User: The target is a TIR domain-containing protein from Micromonospora: MNAFVSYSRRDNPLGRLAEIEALLSRIDTIYIDDLHHPLDVDRHVAVIAALDAADAFIAVASPHYPQTPWTRYEVKEAARRGLPLLLLTETDAIRSARYDELLPSCDRDSLTPQATIATA

The starting antibody Fv, numbered sequentially along its heavy (H:) and light (L:) chains, is: VH: QVQLVQSGAEVKKPGASVKVSCKASGYTYTNNLMHWVRQAPGQGLEWMGYINTNLDETEYNQKFKDRVTMTRDTSTSTVYMELSSLRSEDTAVYYCARPSGLSRTIKYWGQGTLVTVSS VL: DVVMTQSPLSLPVTLGQPASISCRSSQSLVDVFGTNNLHWFQQRPGQSPRRLIYKVSNRSSGVPDRFSGSGSGTDFTLKISRVEAEDVGVYYCSQRVQQKYTFGGGTKVEIK

Computed backbone of the complex, before any changes:
């Protein structure tokens, strides 16, 4: 499984991103943009390429996650691609989640009601 | 268990339209995409497009873009594929198909709907 | 667009003997994770397709280990180590670029 990791830079400095990488070590390959983006590639281009290729989208729950324009962009682009959503909770647990849990209620109008990840 | 159940076979004349349904049961969407794939008699598989049922967005194979419309009814967990201006070469079995799990690869297929276009 | 070319188109085999099916893509199927997005589907007579192998070599649940996949870049192979009667059918390779699928022309496996 290849996963795209979405996070608020405000809440997650590089040291925390290294901890998140370790917490996710059982996943085959993960993309954390501040750790893994290719040199000399525009961030937007690299993020879209990673979202296109990923098998799953992992959202890192944090106080500012739903409020930043970049994480909202990533959530919308992941939903458009039909990526299964996993949530890394503030207690470092991983669970499946719905996209409407990630956005303020006014932004939920751009998503249809309730999508559930089936475990395989 | 996941099931995709399609509407029954149809016979149409050239120039008509057909609307095939696909009802999902067993769980709600994990990837929120439903694909449509057709197979003419004795021929291979041909991808027609998909609908994102969460966002009500579609993407169509350019070959069908002017003639295909995919829609959804979230209250019944059903998607529809409508093909207009039918020709004899549109005679085929039409499948709905969806990804499963964390692989984003199509896994579940409907039973298929035979559409016969003949004068 | 990516073109998927299978060979042979028809493959008569003797029960218990190996079978090999080739698939070539017009472009590399390697993504930014280094993963080859090449998949195999099996369609038995009168049935819907089923997923056989995903991402080159991963067998789907319930697929016997006599099926194996290999390859990288543009050249891929499906092997059946010992063909059984239930293996009769048409085999399709496929790729996914973004959300779009392209299928190979199919290889019909028959018992001779």
């Amino acid at each position: 499984m290849n996963a795209f990791v979405s996070y608020s830079r405000r809440d997650n400095p590089l040291g925390r991103l290294a901890e998140i990488e370790a917490l996710l070590s059982r996943i085959d390959t993960i993309y954390i943009d501040d750790l893994h983006h290719p040199l000399d590639v525009d961030r937007h281009v690299a993020v879209i390429a990673a979202l296109d290729a990923a098998d799953a989208f992992i959202a890192v729950a944090s106080p500012h996650y739903p409020q930043t324009p970049w994480t909202r962009y990533e959530v919308k682009e992941a939903a458009r691609r039909g990526l299964p959503l996993l949530l890394l909770t503030e207690t470092d647990a991983i669970r499946s989640a719905r996209y409407d849990e990630l956005l303020p209620s006014c932004d939920r109008d751009s998503l249809t009601p309730q999508a559930t990840i089936a475990t395989a | 268990q996941v099931q995709l159940v399609q509407s029954g076979a149809e016979v149409k004349k050239p120039g008509a339209s057909v609307k095939v349904s696909c009802k999902a049961s067993g769980y709600t969407y994990t990837n929120n995409l439903m694909h449509w794939v057709r197979q003419a008699p004795g021929q291979g598989l041909e991808w027609m497009g998909y609908i994102n049922t969460n966002l009500d967005e579609t993407e169509y194979n350019q070959k069908f873009k002017d003639r295909v419309t995919m829609t959804r009814d979230t209250s019944t967990s059903t998607v529809y594929m409508e093909l207009s201006s039918l020709r004899s070469e549109d005679t085929a079995v039409y499948y709905c198909a969806r990804p499963s799990g964390l692989s984003r690869t199509i896994k579940y297929w409907g039973q298929g709907t035979l559409v016969t276009v003949s004068s | 667009d990516v073109v998927m070319t299978q060979s042979p188109l028809s493959l008569p085999v003797t029960l218990g003997q190996p079978a090999s099916i080739s698939c070539r893509s017009s472009q590399s199927l390697v993504d930014v994770f280094g993963t080859n997005n090449l998949h195999w589907f099996q369609q038995r007579p009168g049935q819907s397709p089923r997923r056989l192998i995903y991402k080159v070599s991963n067998r789907s649940s319930g697929v016997p280990d006599r099926f194996s996949g290999s390859g990288s870049g543009t050249d891929f192979t499906l092997k059946i180590s010992r063909v059984e009667a239930e293996d009769v059918g048409v085999y399709y390779c496929s790729q996914r670029v973004q959300q779009k699928y392209t299928f190979g022309g199919g290889t019909k496996v028959e018992i001779k």

Expert: All structures here, and all verdicts on whether binding rises, falls or holds, are computed rather than measured.

User: What does H:G101→K + H:R104→M do in CDR-H3?

Expert: The modelled interaction gets stronger, and this mutant becomes the running best. H:R104 hydrogen-bonds to the backbone of the target's L51, D52 and A54. Methionine gives that up, keeps D55 and L83, and adds G82, while H:K101 has no steady partner. L:R96 gains a salt bridge to D55, L:Q98 a hydrogen bond to D52, and H:L102 a contact with L86, which together may outweigh the loss.

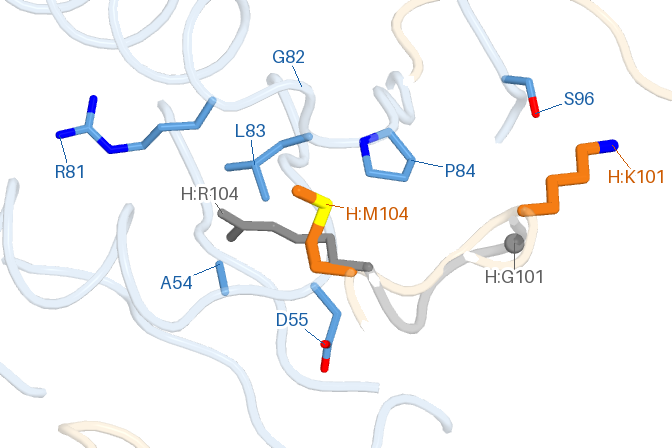
H:G101→K + H:R104→M near D55, G82, L83 and P84, with old side chains gray, new ones orange and target residues blue. Each close-up shows one of several predicted models, with close polar atoms joined by dashes; the text counts only contacts that most of the models share.

User: And H:N31→I + H:L33→F + H:Y50→E, in CDR-H1 and CDR-H2?

Expert: Predicted binding is far worse, so these are dropped. Beforehand, H:L33 rests on G82, while H:N31 only grazes P84 and H:Y50 grazes R80. The mutant cannot be placed reliably, leaving no contacts to explain why.

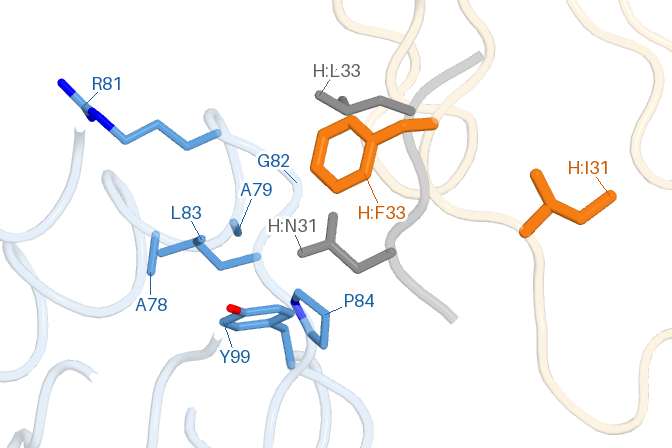
H:N31→I + H:L33→F overlaid on the earlier pose, near R81, G82 and P84.

User: What about H:N31→W with L:F33→Y, in CDR-L1?

Expert: The modelled interaction gets weaker, and neither is kept. Tryptophan settles against P84, and tyrosine retains the phenylalanine's contacts while hydrogen-bonding to the A50 backbone. H:L102 loses L86, but the contacts otherwise do little to explain the decline.

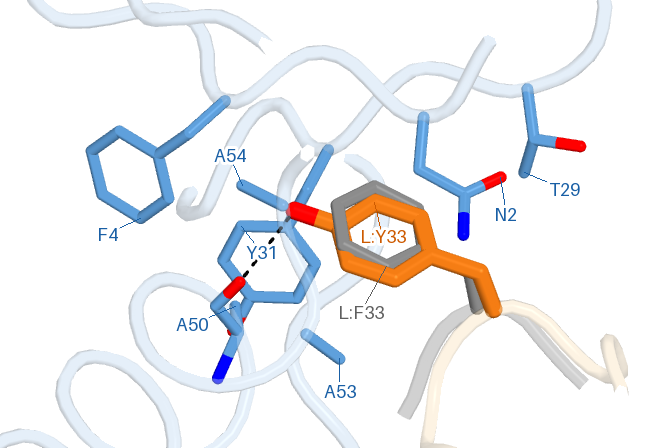
L:F33→Y beside N2, T29, Y31 and A50.

User: How does H:L55→D + L:F33→L fare?

Expert: It is predicted to bind far worse and is discarded. H:L55, in CDR-H2, lies against A79 and R80, and L:F33 spans strand residues N2, A3 and T29 to Y31, plus A50, A53 and A54. The new pose is uncertain, but charging one nonpolar contact and shrinking another could both be costly.

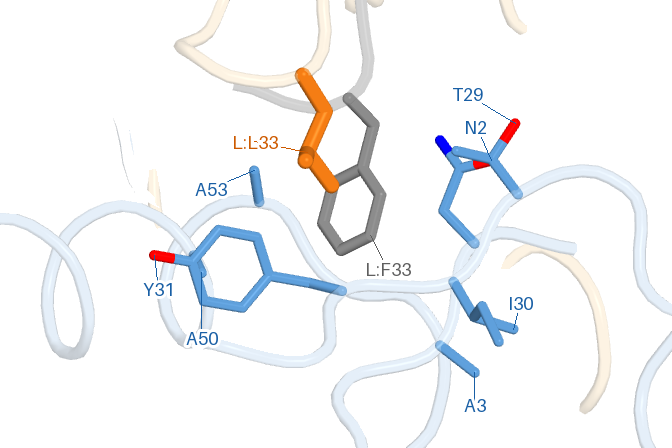
L:F33→L overlaid on the earlier pose, near N2, Y31 and A50.

User: What happens with H:L33→F + L:D31→P?

Expert: The modelled interaction is much weaker, so the running best stands. The old residues touch G82 and A53 respectively, and no dependable pose emerges for the new ones. Phenylalanine may be too bulky against G82, or proline may distort CDR-L1.

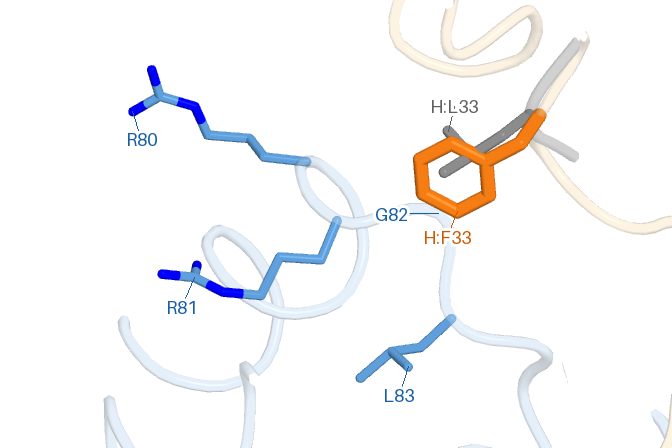
H:L33→F overlaid on the earlier pose, near R81 and G82.

User: And H:L102→F + L:F33→Y + L:Q98→R?

Expert: This mutant is predicted to bind better and becomes the running best. H:F102 keeps M1 and L86 and extends to A56 and P84, a nonpolar patch that plausibly suits a broad ring. L:Y33 loses I30 but again bonds to the A50 backbone. In CDR-L3, L:R98 stays against D52 without the glutamine's hydrogen bond. Tyrosine also appeared in a mutant that lost ground, so it cannot take the credit alone.

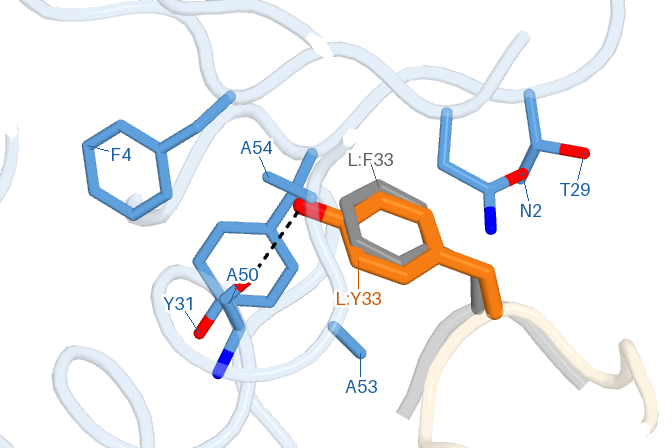
L:F33→Y among N2, Y31, A50 and A53.

User: What comes of H:Y29→A + L:V32→T + L:Y33→T?

Expert: Predicted binding falls sharply, and none is kept. The pose shifts, and H:A29 loses the tyrosine's faint touch on I117. L:T32 only brushes A49 and A50, where valine sat snugly, and L:T33 merely skims N2 and A53. Small polar side chains probably cannot cover this surface.

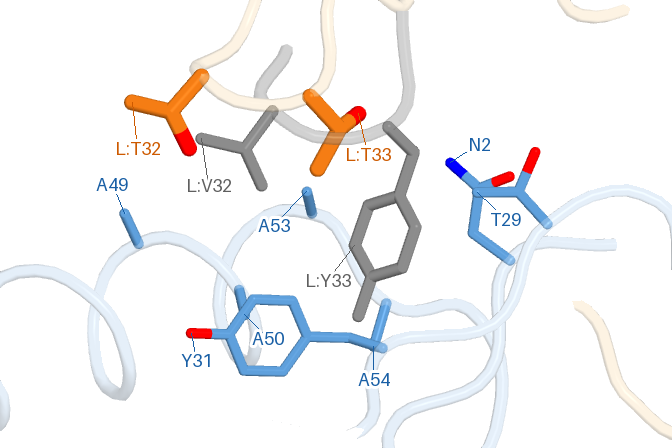
L:V32→T + L:Y33→T near N2, Y31, A49 and A50.

User: How about H:D56→G + H:K101→E?

Expert: The modelled interaction is about the same, so the running best stays. H:56, in CDR-H2, has no steady partner either way, and H:101 loses only a glancing contact with S96. Tolerance of this charge reversal suggests the lysine's charge matters little.

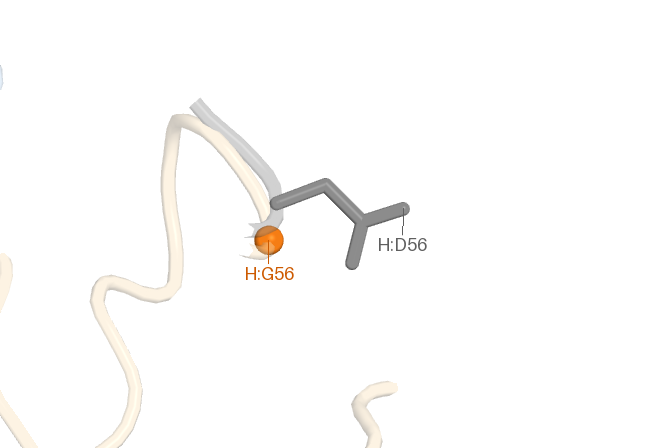
H:D56→G, with no target residue close enough to draw.

User: And H:L55→Y + L:D31→G?

Expert: The pair is predicted to bind much worse and is set aside. Tyrosine keeps A79 and L111 and bonds to the L111 backbone, but leaves R80, which H:E57 now leans on. Glycine loses A53. Either lost contact could outweigh the new bond.

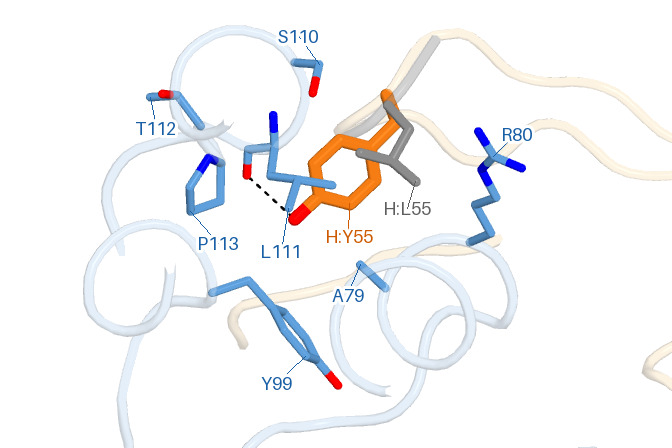
H:L55→Y near A79, R80 and L111.

User: What does H:F102→L + L:Y33→L do?

Expert: It greatly weakens the modelled interaction and is dropped. The ring covering M1, A56, P84 and L86 goes, as does the ring bonded to A50, and no trustworthy pose remains. Earlier designs tolerate H:L102, so suspicion falls mainly on L:L33.

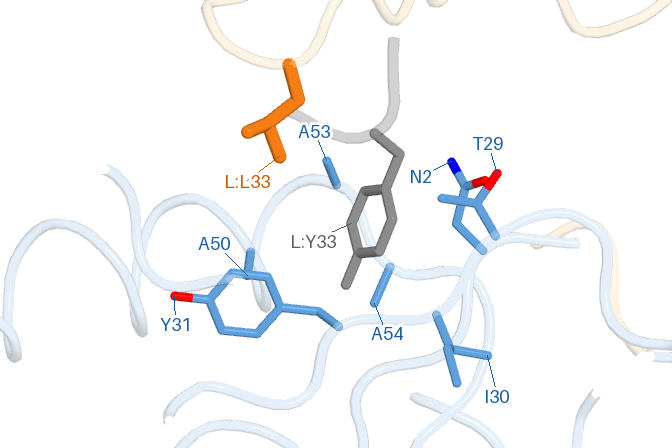
L:Y33→L overlaid on the earlier pose, near N2, Y31 and A50.

User: What about H:N32→Y + H:N52→E?

Expert: Binding is predicted to be far worse, leaving the running best in place. H:N52, in CDR-H2, hydrogen-bonds to the backbone of A79 and R80 at a helix end. Glutamate hardly reaches them, and probably cannot substitute because its side chain donates no hydrogen bond. H:Y32 loses faint contacts with G82 and I117. The pose shifts, with H:L55 leaving R80 and H:F102 leaving P84 and L86.

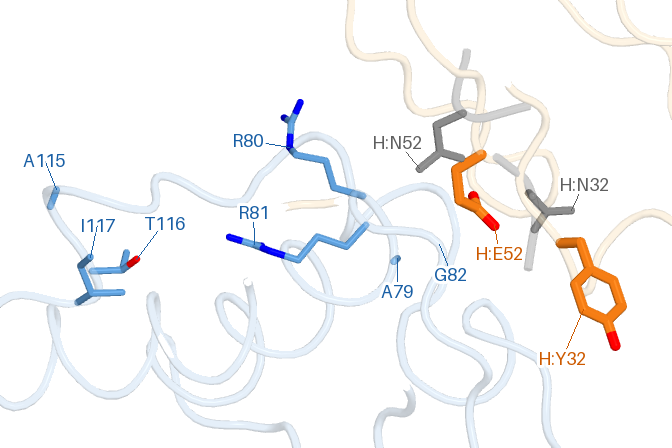
H:N32→Y + H:N52→E near A79, R80 and G82.

User: And H:N54→L + H:L55→Y + L:D31→F?

Expert: The modelled interaction gets far weaker, and all are discarded. In a shifted pose, H:L54 loses the asparagine's light contacts with T112, P113 and A115, H:Y55 holds only A79, and L:F31 stays on A53. Gains elsewhere, including a bond from H:K101 to S96, apparently do not compensate.

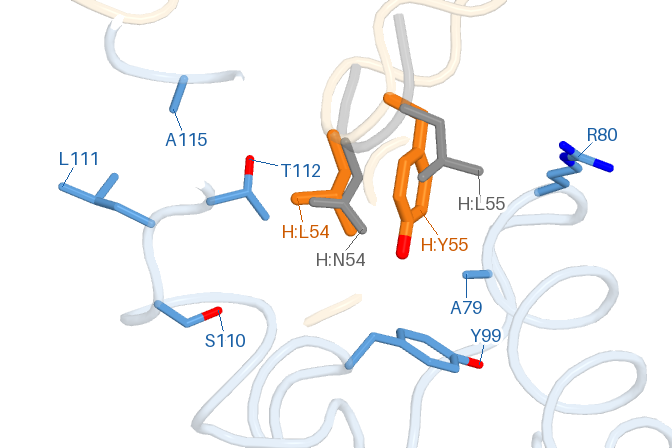
H:N54→L + H:L55→Y near A79, R80, L111 and T112.

User: How does H:L55→Y + L:Y33→M turn out?

Expert: It too is predicted to bind far worse and is not kept. Tyrosine again misses R80. Methionine retains N2, T29, Y31 and A50 but loses A3, A53, A54 and the backbone bond, suggesting that a flexible chain replaces a flat ring poorly. The pose moves, and H:M104 leaves G82.

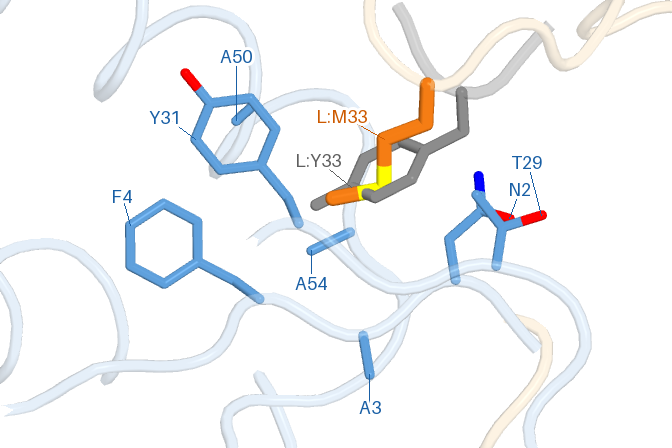
L:Y33→M near N2, T29, Y31 and A50.

User: What about H:Y29→L + H:T53→E?

Expert: Predicted binding holds roughly level, and the running best stays. Neither new side chain steadily touches the target, and the old ones offered only H:Y29's brush with I117. As the pose shifts, H:N31 gains Y99, H:N32 a backbone bond with G82, and H:E57 closer contact with R80, perhaps balancing H:F102's loss of M1.

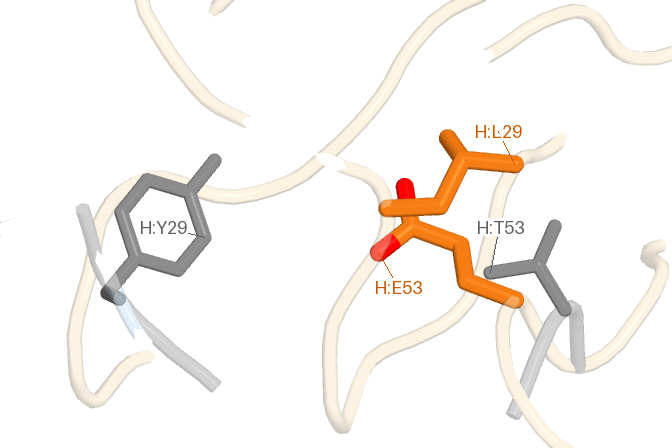
H:Y29→L + H:T53→E, with the old binder overlaid on the new pose and no target residue close enough to draw.

User: And H:T53→V + H:F102→V + L:R98→Q?

Expert: The modelled interaction gets weaker, so these are dropped. H:53 stays out of contact, L:Q98 recovers its bond to D52, and H:M104 trades G82 for a backbone bond to D55. H:V102 just skims M1 and D55, so leaving the nonpolar patch uncovered is the likeliest cost.

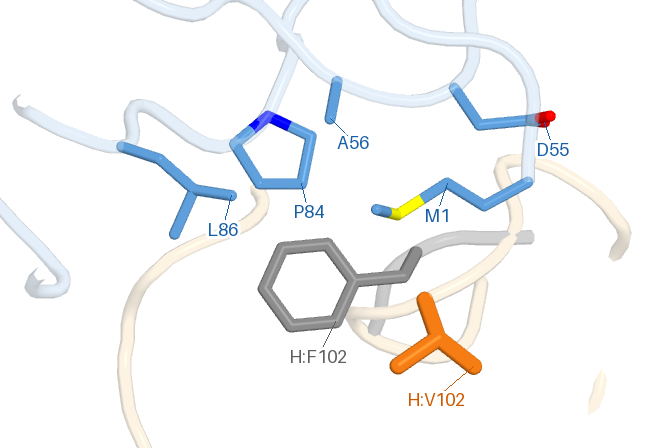
H:F102→V near M1, A56, P84 and L86.

User: What does H:Y27→Q + H:T30→L do in CDR-H1?

Expert: It leaves predicted binding essentially unchanged and is not adopted. Only marginal contacts vanish: H:Y27's with A118, and H:T30's with L83 to L85 and A97. The pose shifts and H:K101 bonds to S96. Both positions seem peripheral.

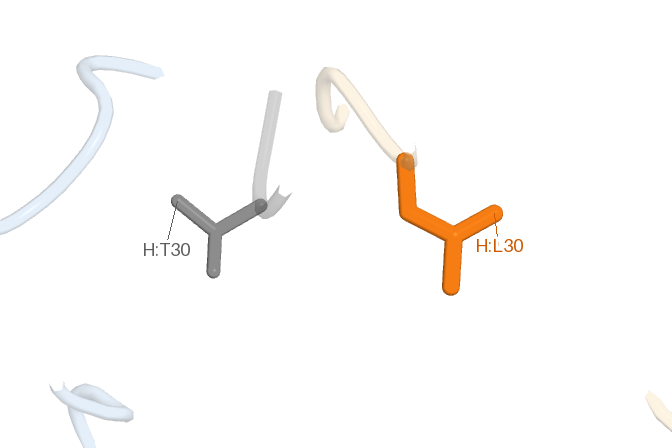
H:T30→L, with the old binder overlaid on the new pose and no target residue close enough to draw.

User: And H:T53→P + H:N54→L?

Expert: The modelled interaction gets stronger, making this the running best. H:L54 nestles against Y99, T112 and P113, where asparagine made only glancing contact. H:N31 now meets A79 and G82 and bonds to the A79 backbone. Proline, like threonine, has no steady partner but may shape the loop. The same leucine found no foothold in the mutant with H:Y55, so its fit seems to depend on context.

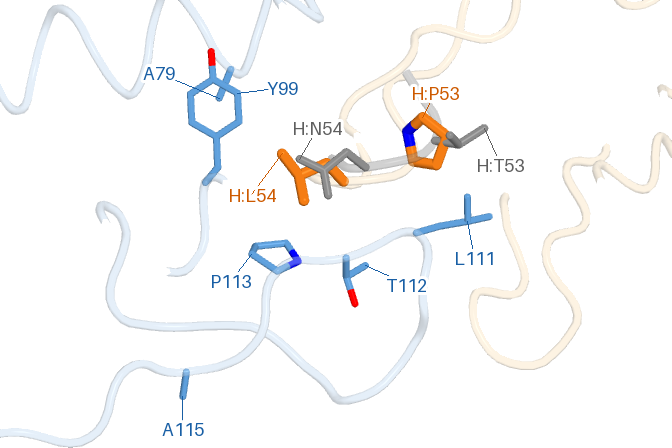
H:T53→P + H:N54→L near Y99, T112 and P113.

User: Which design is best overall, and what does this target want?

Expert: That last mutant, predicted to bind far better than the start, has a confidently modelled interface. It carries H:T53→P + H:N54→L + H:G101→K + H:L102→F + H:R104→M + L:F33→Y + L:Q98→R: VH: QVQLVQSGAEVKKPGASVKVSCKASGYTYTNNLMHWVRQAPGQGLEWMGYINPLLDETEYNQKFKDRVTMTRDTSTSTVYMELSSLRSEDTAVYYCARPSKFSMTIKYWGQGTLVTVSS VL: DVVMTQSPLSLPVTLGQPASISCRSSQSLVDVYGTNNLHWFQQRPGQSPRRLIYKVSNRSSGVPDRFSGSGSGTDFTLKISRVEAEDVGVYYCSQRVRQKYTFGGGTKVEIK

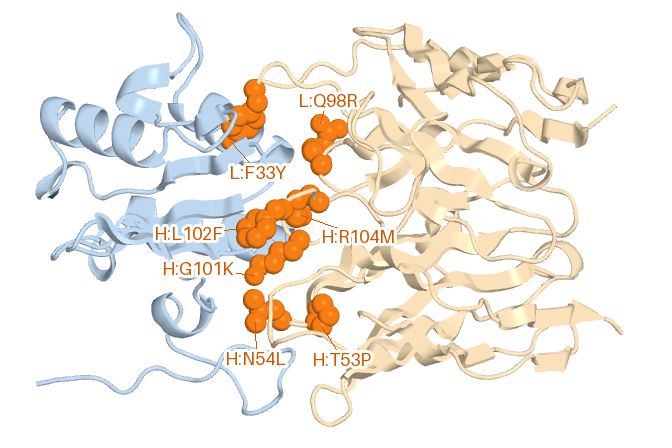
The final complex, with the target pale blue, the binder pale orange and side chains that differ from the start as orange spheres.

The predictions favor an aromatic ring at L:33, between the target's N2 and Y31 strands and its A50 helix, with nonpolar L:V32 alongside. They also favor phenylalanine at H:102 over M1, A56, P84 and L86, methionine at H:104 against G82 and L83, and leucines at H:33 on G82, H:54 by Y99 and P113, and H:55 on A79 and R80. Polar anchors complete the interface: H:N31 and H:N52 bond to the backbone at the A79 helix end, while H:E57 pairs with R80 and L:K55 with D55. H:27, H:30, H:53, H:56 and H:101 appear more tolerant.

Since mutations always come in groups, individual effects remain inferences. On that basis, the predictions argue against a non-aromatic residue at L:33, valine at H:102, phenylalanine at H:33, glutamate at H:52, and tyrosine or aspartate at H:55.